Mutations in a nanobody modelled against Erysiphe profilin

The starting design was a 114-residue nanobody (VHH), modelled with its three CDR loops against the N-terminal and C-terminal helices of its target, profilin from Erysiphe. All structures and effects described here were computed rather than measured, with each effect resting on a score for the predicted interface.

Target sequence: MSWQRALLGSGHVDLATIVGFEDQAIWASSKGFVPSADEIKEIISGLKQTNLDKLRVDGLYIAGERYVLTKSEDRTLIVRKGKEGVVIVKSKKAILIAHYNESMLATNCSFIVEGLADYLEKQGY

Starting nanobody sequence: QVQLVESGGGLVQVGGSLRLSCVVSGSIFSLYIVGWYRQAPGKRREMVADIFNAEAINYAGSVKGRFTISRDNAKKTSYLQMNNVKPEDTGVYYCRLGGRGDYWGQGTQVTVSS

Co-folded model of the target and the binder:
């Protein structure tokens, strides 16, 4: 799937996973960055804003690693673990899950992921 | 302040070639989707091509196979290579930075003569 490679090629994302929103299937993923089925359900609940209190207490697990919720707004979740984190954005049909490392900025990562989500929605995704 | 400056427009004969350039200042260019749009007289503005990076490029059906969009992030520049031009390609061509922004250039005229 070219969208996962587009995120990685930006220079602001080091690991990425694309999930289909309706089927909750993994369309593409980086090695070692594959959310479990239960983790995907928690991500979707967070995007729908139906479990935010739970997420703030328990954290959000992605590929087995615990992250702390720092932002939830509209179609976007931002979670952190120290100086790295994950930006999660839903388009019409996809969930973009992008990790940034310590050498990257959350704001640049978010800008890239939000931009790709807009691009996908323009194409019907 | 973000500024986009298109260049390379002009008169070109049917079947000919032309390369448009868009130089961007005042932004982190690599963060934006670059698009080329065109507007013929009496028509609404339409998408011609856009590029996120080499892995994510789209073309309007009417130009696919004839036009090539590219970008050089180091030069903060996008190019639209127009080959085998047709009369319907006549119009003002606009460069756009999209995604998490919406910035437009002033446009450059392309006129295809028979």
């Amino acid at each position: 799937m070219s969208w996962q490679r587009a995120l990685l090629g930006s220079g602001h994302v080091d690991l990425a996973t694309i999930v289909g929103f309706e089927d909750q299937a993994i369309w593409a993923s980086s090695k070692g960055f594959v959310p479990s089925a239960d983790e995907i359900k928690e991500i979707i609940s967070g995007l729908k804003q139906t479990n935010l209190d739970k997420l703030r207490v328990d954290g959000l697990y992605i590929a087995g690693e615990r992250y702390v919720l720092t932002k939830s707004e509209d179609r976007t979740l931002i979670v952190r673990k120290g100086k790295e984190g994950v930006v999660i954005v839903k388009s019409k049909k996809a969930i973009l899950i992008a990790h940034y490392n310590e050498s990257m900025l959350a704001t640049n990562c978010s800008f890239i992921v939000e931009g790709l989500a807009d691009y996908l929605e323009k194409q019907g995704y | 302040q973000v500024q986009l400056v298109e260049s390379g427009g002009g008169l070109v004969q049917v079947g000919g070639s032309l390369r448009l350039s868009c130089v961007v200042s005042g932004s982190i260019f690599s963060l934006y989707i670059v698009g080329w749009y065109r507007q013929a007289p009496g028509k609404r503005r339409e998408m011609v091509a856009d590029i996120f990076n080499a892995e994510a490029i789209n073309y309007a059906g009417s130009v696919k196979g004839r036009f090539t969009i590219s970008r050089d992030n180091a030069k903060k520049t996008s190019y639209l290579q127009m080959n085998n031009v047709k009369p319907e390609d006549t119009g003002v061509y606009y460069c756009r930075l999209g995604g998490r922004g919406d910035y437009w250039g002033q446009g450059t005229q392309v006129t295809v003569s028979s």

Residues are numbered sequentially along each chain, without an antibody numbering scheme. In the nanobody's CDR1, Leu31 and Tyr32 covered the surface around target Phe111, while Ile33 lay against target Tyr119. CDR2 spanned the two helices, from target Arg5 and Ala6 to Tyr119 and Gln123. CDR3 placed Arg100 along the C-terminal helix and Arg96 near a like charge, target Lys122. Each trial was made from the best design so far, called the incumbent, and compared with it.

Trial 1, I33L/E55T, was predicted to weaken binding. Ile33 had rested on target Tyr119, and Glu55 had touched target Ala6 and formed a salt bridge with target Arg5. Leucine branches differently and threonine lacks the charge, so either mutation could have been responsible. The variant could not be placed on profilin with confidence.

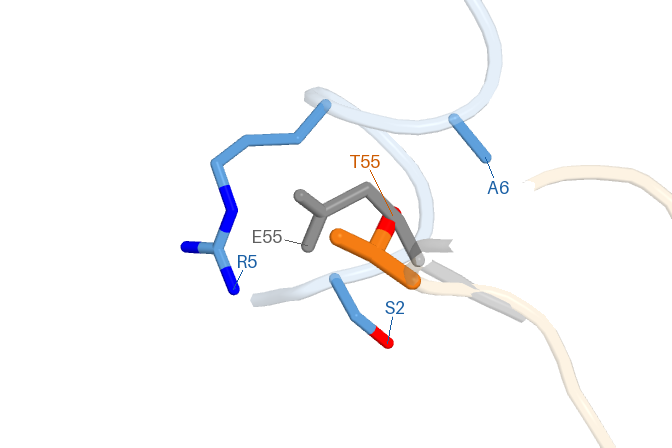
E55T laid onto the earlier pose by target Ser2, Arg5 and Ala6, with the old side chain gray, the new one orange and target residues blue. The close-ups each come from a single predicted structure, whose polar contacts are dashed; only those that persist from model to model count as bonds in the text.

In trial 2, the calculation disfavored D50V. Asp50, in CDR2, had both touched target Tyr119 and hydrogen-bonded to it. No reliable pose emerged for the variant, but a valine side chain cannot form that bond, which probably contributed.

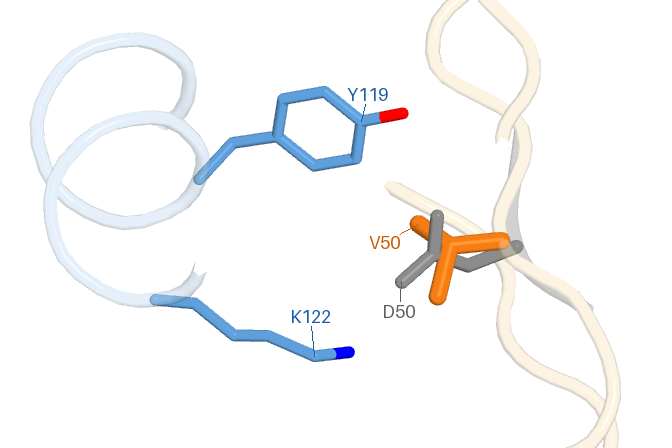
D50V laid onto the earlier pose, with target Tyr119 and Lys122.

Trial 3 combined L31I/D50F and was inferior by the score. Leu31 had nestled among target His12, Asn108, Phe111 and Ile112. Isoleucine kept the hydrophobic character with a different shape, while phenylalanine replaced the hydrogen-bond partner of target Tyr119 with a bulky ring. The resulting pose was uncertain, and the two effects could not be separated.

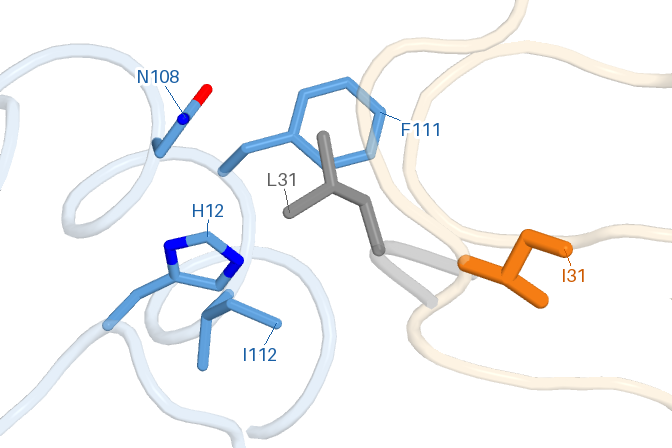
L31I laid onto the earlier pose, with target His12, Asn108, Phe111 and Ile112.

L31Q, in trial 4, was expected to hurt binding. Its contacts could not be established, but a polar amide plausibly suited the nonpolar side chains of target Phe111 and Ile112 less well than leucine had.

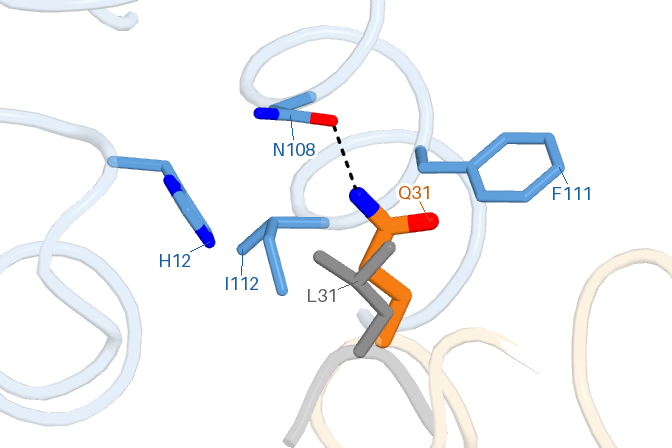
L31Q beside target His12, Asn108, Phe111 and Ile112.

Trial 5, I33V, was disfavored by the calculation. Valine retains the branching of isoleucine but is one carbon smaller, so it may have covered less of target Tyr119. No dependable pose was available to confirm this. The starting design remained the incumbent.

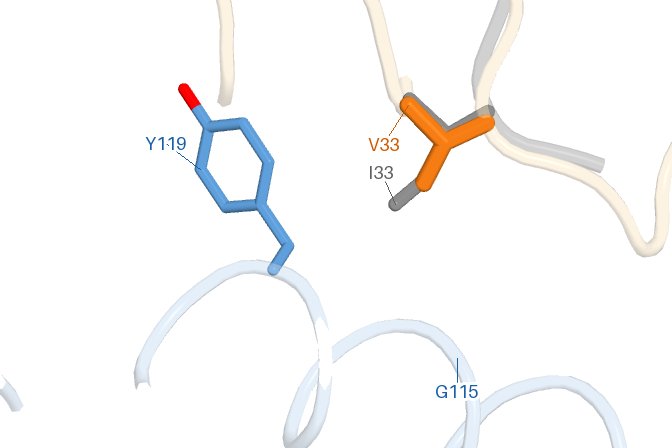
I33V beside target Gly115 and Tyr119.

Trial 6 introduced A56E/N58I in CDR2 and was predicted to strengthen binding greatly. Ala56 had made a backbone hydrogen bond to target Tyr119, whereas Glu56 lay against target Ser2, Arg5 and Ala6 and formed a salt bridge with the arginine. Position 58 exchanged a hydrogen bond to target Gln123 for nonpolar contact with Tyr119. Nearby, nanobody Phe52 traded target Ile112 for Tyr119, nanobody Asn53 moved its packing from target Ala6 to Gly9, and nanobody Glu55 stopped leaning on target Arg5. An acid beside the arginine and a hydrophobic group beside the ring both made chemical sense, although neither was tested alone. Both mutations were carried forward.

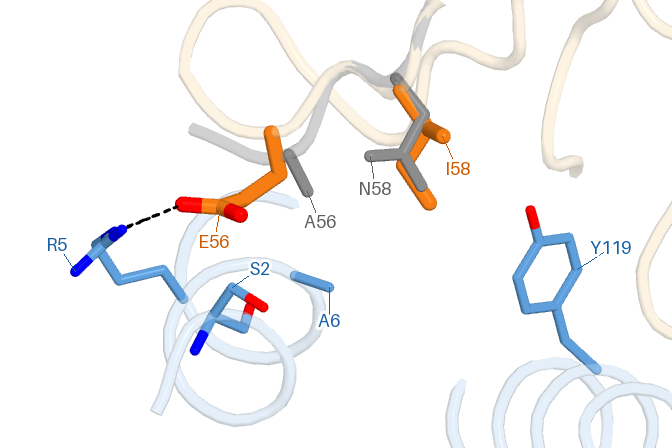
A56E/N58I with target Ser2, Arg5, Ala6 and Tyr119, the old binder laid onto the new pose.

Against this new incumbent, R100N in trial 7 was far inferior by the score. Although close to the positive charge of target Arg75, Arg100 had stretched across target Phe111, Glu114 and Gly115 and made a salt bridge with Asp118. Asparagine, short and neutral, presumably supplied neither the reach nor the charge. The variant had no trustworthy placement.

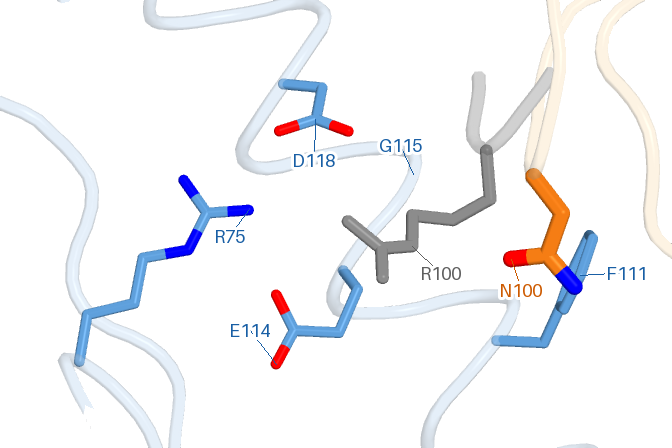
R100N laid onto the earlier pose, with target Arg75, Phe111, Glu114, Gly115 and Asp118.

Trial 8, G99A, left predicted binding essentially unchanged. Gly99 in CDR3 had only grazed target Gly115 and Asp118, while alanine settled against target Gly115 and Tyr119. There was apparently room for a methyl group but little to gain from it, and the mutation was not kept.

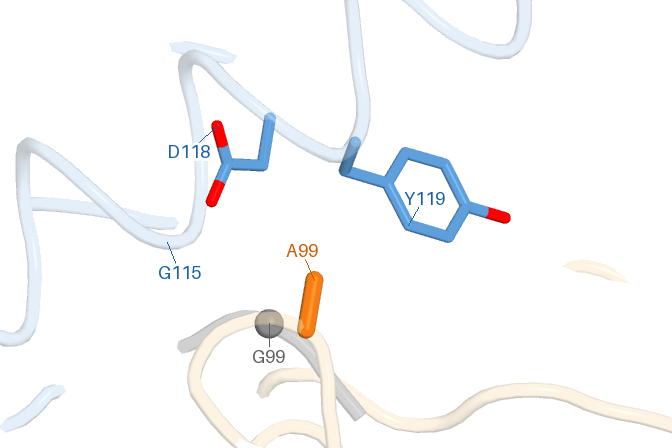
G99A beside target Gly115, Asp118 and Tyr119.

The calculation strongly disfavored F52T/G99S in trial 9. Phe52 had linked the two helices by touching target Ala6 and Tyr119, a span that threonine would struggle to cover. Serine added a hydroxyl where Gly99 had skimmed the C-terminal helix. Loss of the ring was a plausible cause, but the pose was unresolved and neither mutation was isolated.

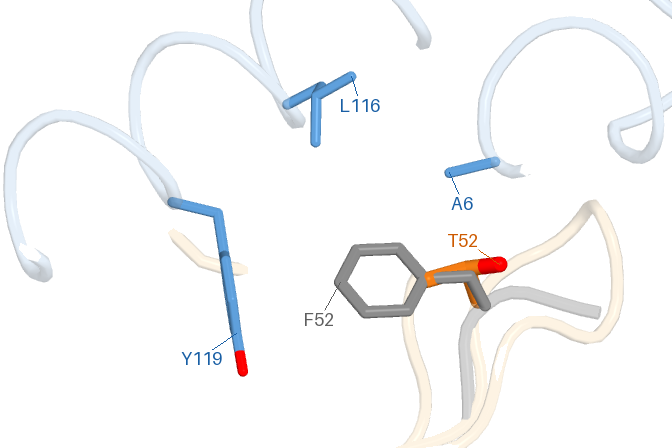
F52T laid onto the earlier pose, with target Ala6, Leu116 and Tyr119.

Trial 10, S30N/R100M, was expected to hurt binding considerably. Ser30 in CDR1 had hydrogen-bonded to target His12, a bond that the larger asparagine might not have preserved. Methionine offered much of the length of Arg100 but no charge to pair with target Asp118. The result agreed with a preference for arginine at position 100, although the paired mutations and the lack of a reliable pose left the cause open.

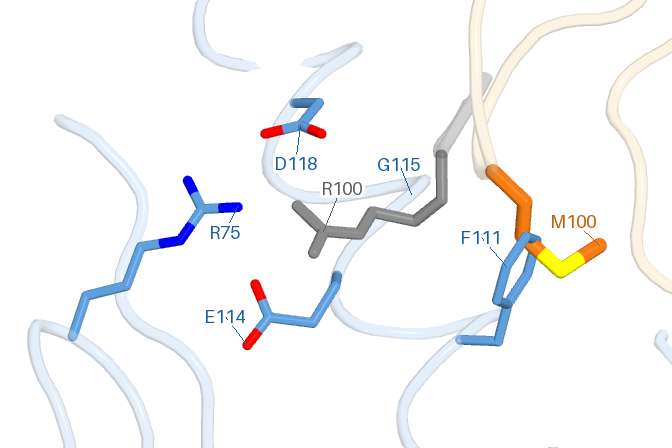
R100M laid onto the earlier pose, with target Arg75, Phe111, Glu114, Gly115 and Asp118.

In trial 11, F52M was predicted to weaken binding sharply. Methionine kept the contact with target Tyr119 and reached target Met1 and Leu116, but lost Ala6. These contacts alone did not explain so large an effect. A rigid, flat ring may have filled the space between the helices better than a flexible chain.

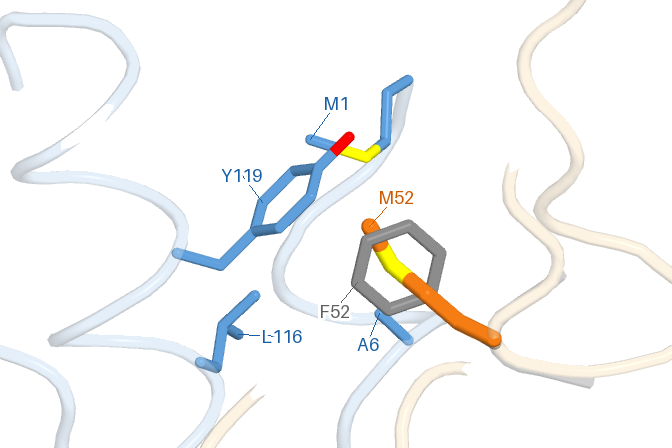
F52M beside target Met1, Ala6, Leu116 and Tyr119.

Trial 12, I28N, was favored by the calculation. Neither isoleucine nor asparagine at this CDR1 position made persistent contact with profilin, so the contacts offered no explanation. An indirect effect on the loop was possible. The mutation joined A56E/N58I in the incumbent.

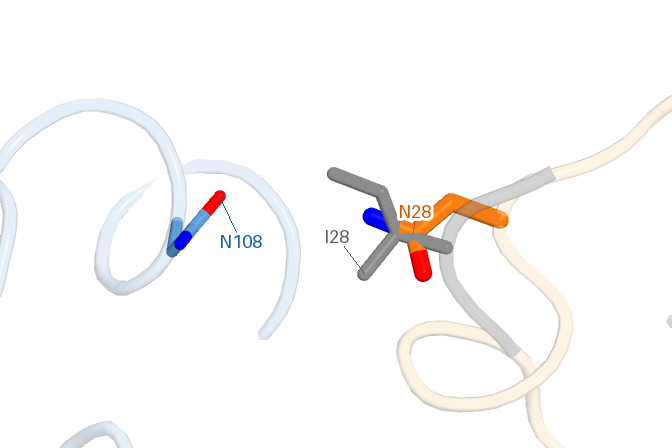
I28N shown with target Asn108.

I33H, in trial 13, proved much inferior by the score. Histidine touched target Gly115 and Lys122 as well as Tyr119, but the nanobody shifted on the surface. Its Leu31 lost contact with target His12 and Asn108, and its Asp50 lost the hydrogen bond to target Tyr119. Accommodating the polar ring seemed to come at the expense of contacts elsewhere.

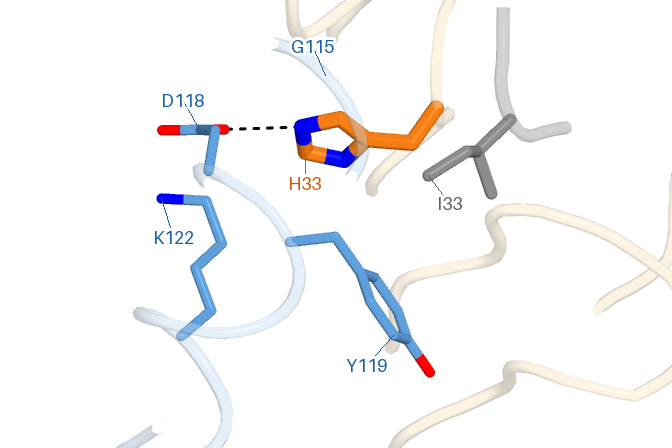
I33H beside target Gly115, Asp118, Tyr119 and Lys122.

Trial 14 made the mutation D50N, which the calculation heavily disfavored. Asparagine is close to aspartate in size and can still form hydrogen bonds, yet the variant found no convincing pose. Taken with the valine and phenylalanine variants, this suggested that the carboxylate itself mattered, perhaps as a stronger acceptor for the hydroxyl of target Tyr119.

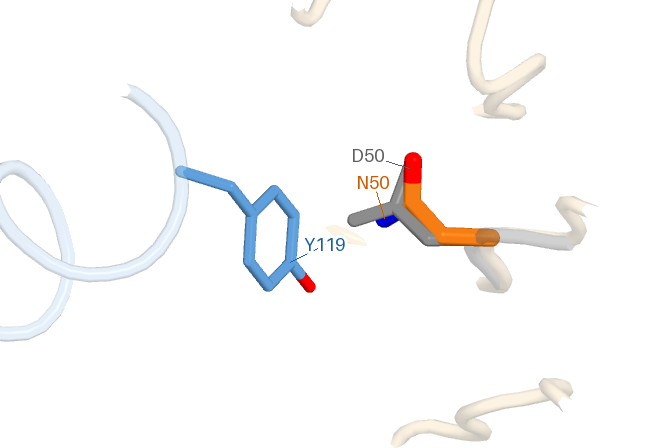
D50N laid onto the earlier pose, with target Tyr119.

In trial 15, G98Q was expected to help binding. Gly98 in CDR3 had made no lasting contact with profilin, whereas glutamine lay against target Tyr119 and hydrogen-bonded to Lys122. Its length and neutral amide seemed suited to reaching past the ring to the lysine. These gains apparently outweighed two losses: the hydrogen bond from nanobody Asn53 to the backbone of target Ala6, and the contact of nanobody Arg100 with target Gly115. The mutation was retained.

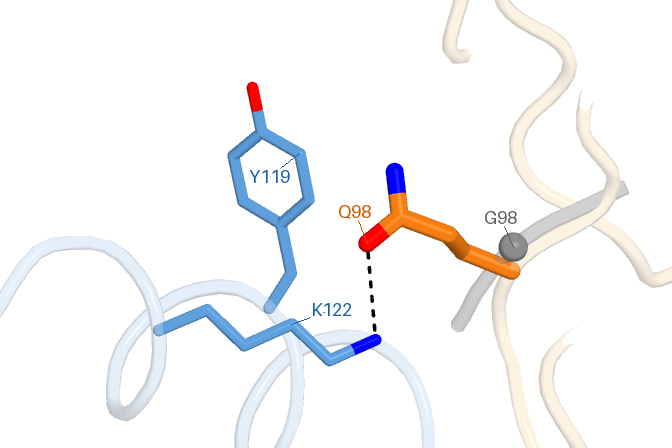
G98Q beside target Tyr119 and Lys122.

Trial 16, F52Y/N53S, was predicted to weaken binding greatly. In the incumbent, Phe52 touched target Met1, Ala6, Leu116 and Tyr119, and Asn53 touched target Gly9. Tyrosine kept only target Ala6 and Tyr119, and serine made no consistent contact. The pose moved, with nanobody Asp50 no longer packed against target Tyr119 and nanobody Glu56 parted from target Met1 and the backbone of Ser2. The added hydroxyl may have fitted poorly in a largely nonpolar site, but the shortening at position 53 could also have contributed.

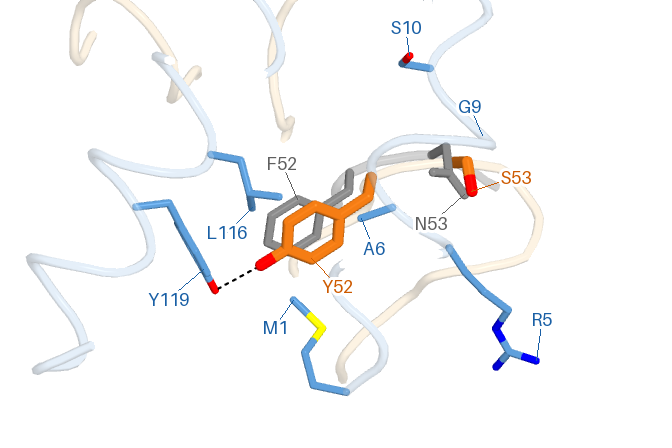
F52Y/N53S with target Met1, Arg5, Ala6, Gly9, Ser10, Leu116 and Tyr119.

The best design overall carried I28N/A56E/N58I/G98Q. It was far superior to the starting design by the score, and its interface was predicted with confidence.

Final nanobody sequence: QVQLVESGGGLVQVGGSLRLSCVVSGSNFSLYIVGWYRQAPGKRREMVADIFNAEEIIYAGSVKGRFTISRDNAKKTSYLQMNNVKPEDTGVYYCRLQGRGDYWGQGTQVTVSS

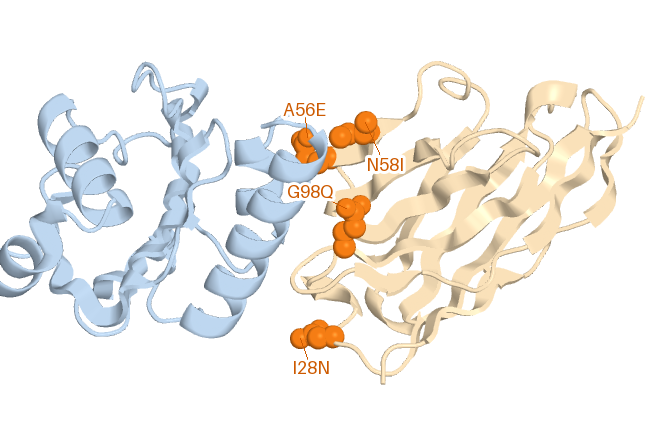
The whole final complex, with profilin pale blue, the nanobody pale orange and the side chains of I28N/A56E/N58I/G98Q as orange spheres.

The predictions favored a binder that surrounded target Tyr119, with isoleucines at nanobody positions 33 and 58, a hydrogen-bonding aspartate at 50, a phenylalanine at 52 that also reached the N-terminal helix, and a glutamine at 98. Nanobody Leu31, Tyr32 and Arg100 covered the neighboring patch around target Phe111. Polar partners completed the interface: nanobody Glu56 paired with target Arg5, while nanobody Gln98 and Asp102 met target Lys122 through a hydrogen bond and a salt bridge, respectively. In the nanobody, Glu56 and Ile58 were supported only as a pair, Asn28 was favored without an evident contact, and position 99 accepted glycine or alanine.

The calculations argued against a polar residue in place of nanobody Leu31, a smaller or polar one in place of Ile33, removal of the charge from Asp50, loss of the ring from Phe52, and neutral replacements for Arg100. Even conservative mutations such as I33V, D50N and F52M were disfavored. On this surface, the predictions favored keeping those central side chains and adding complementary contacts around them.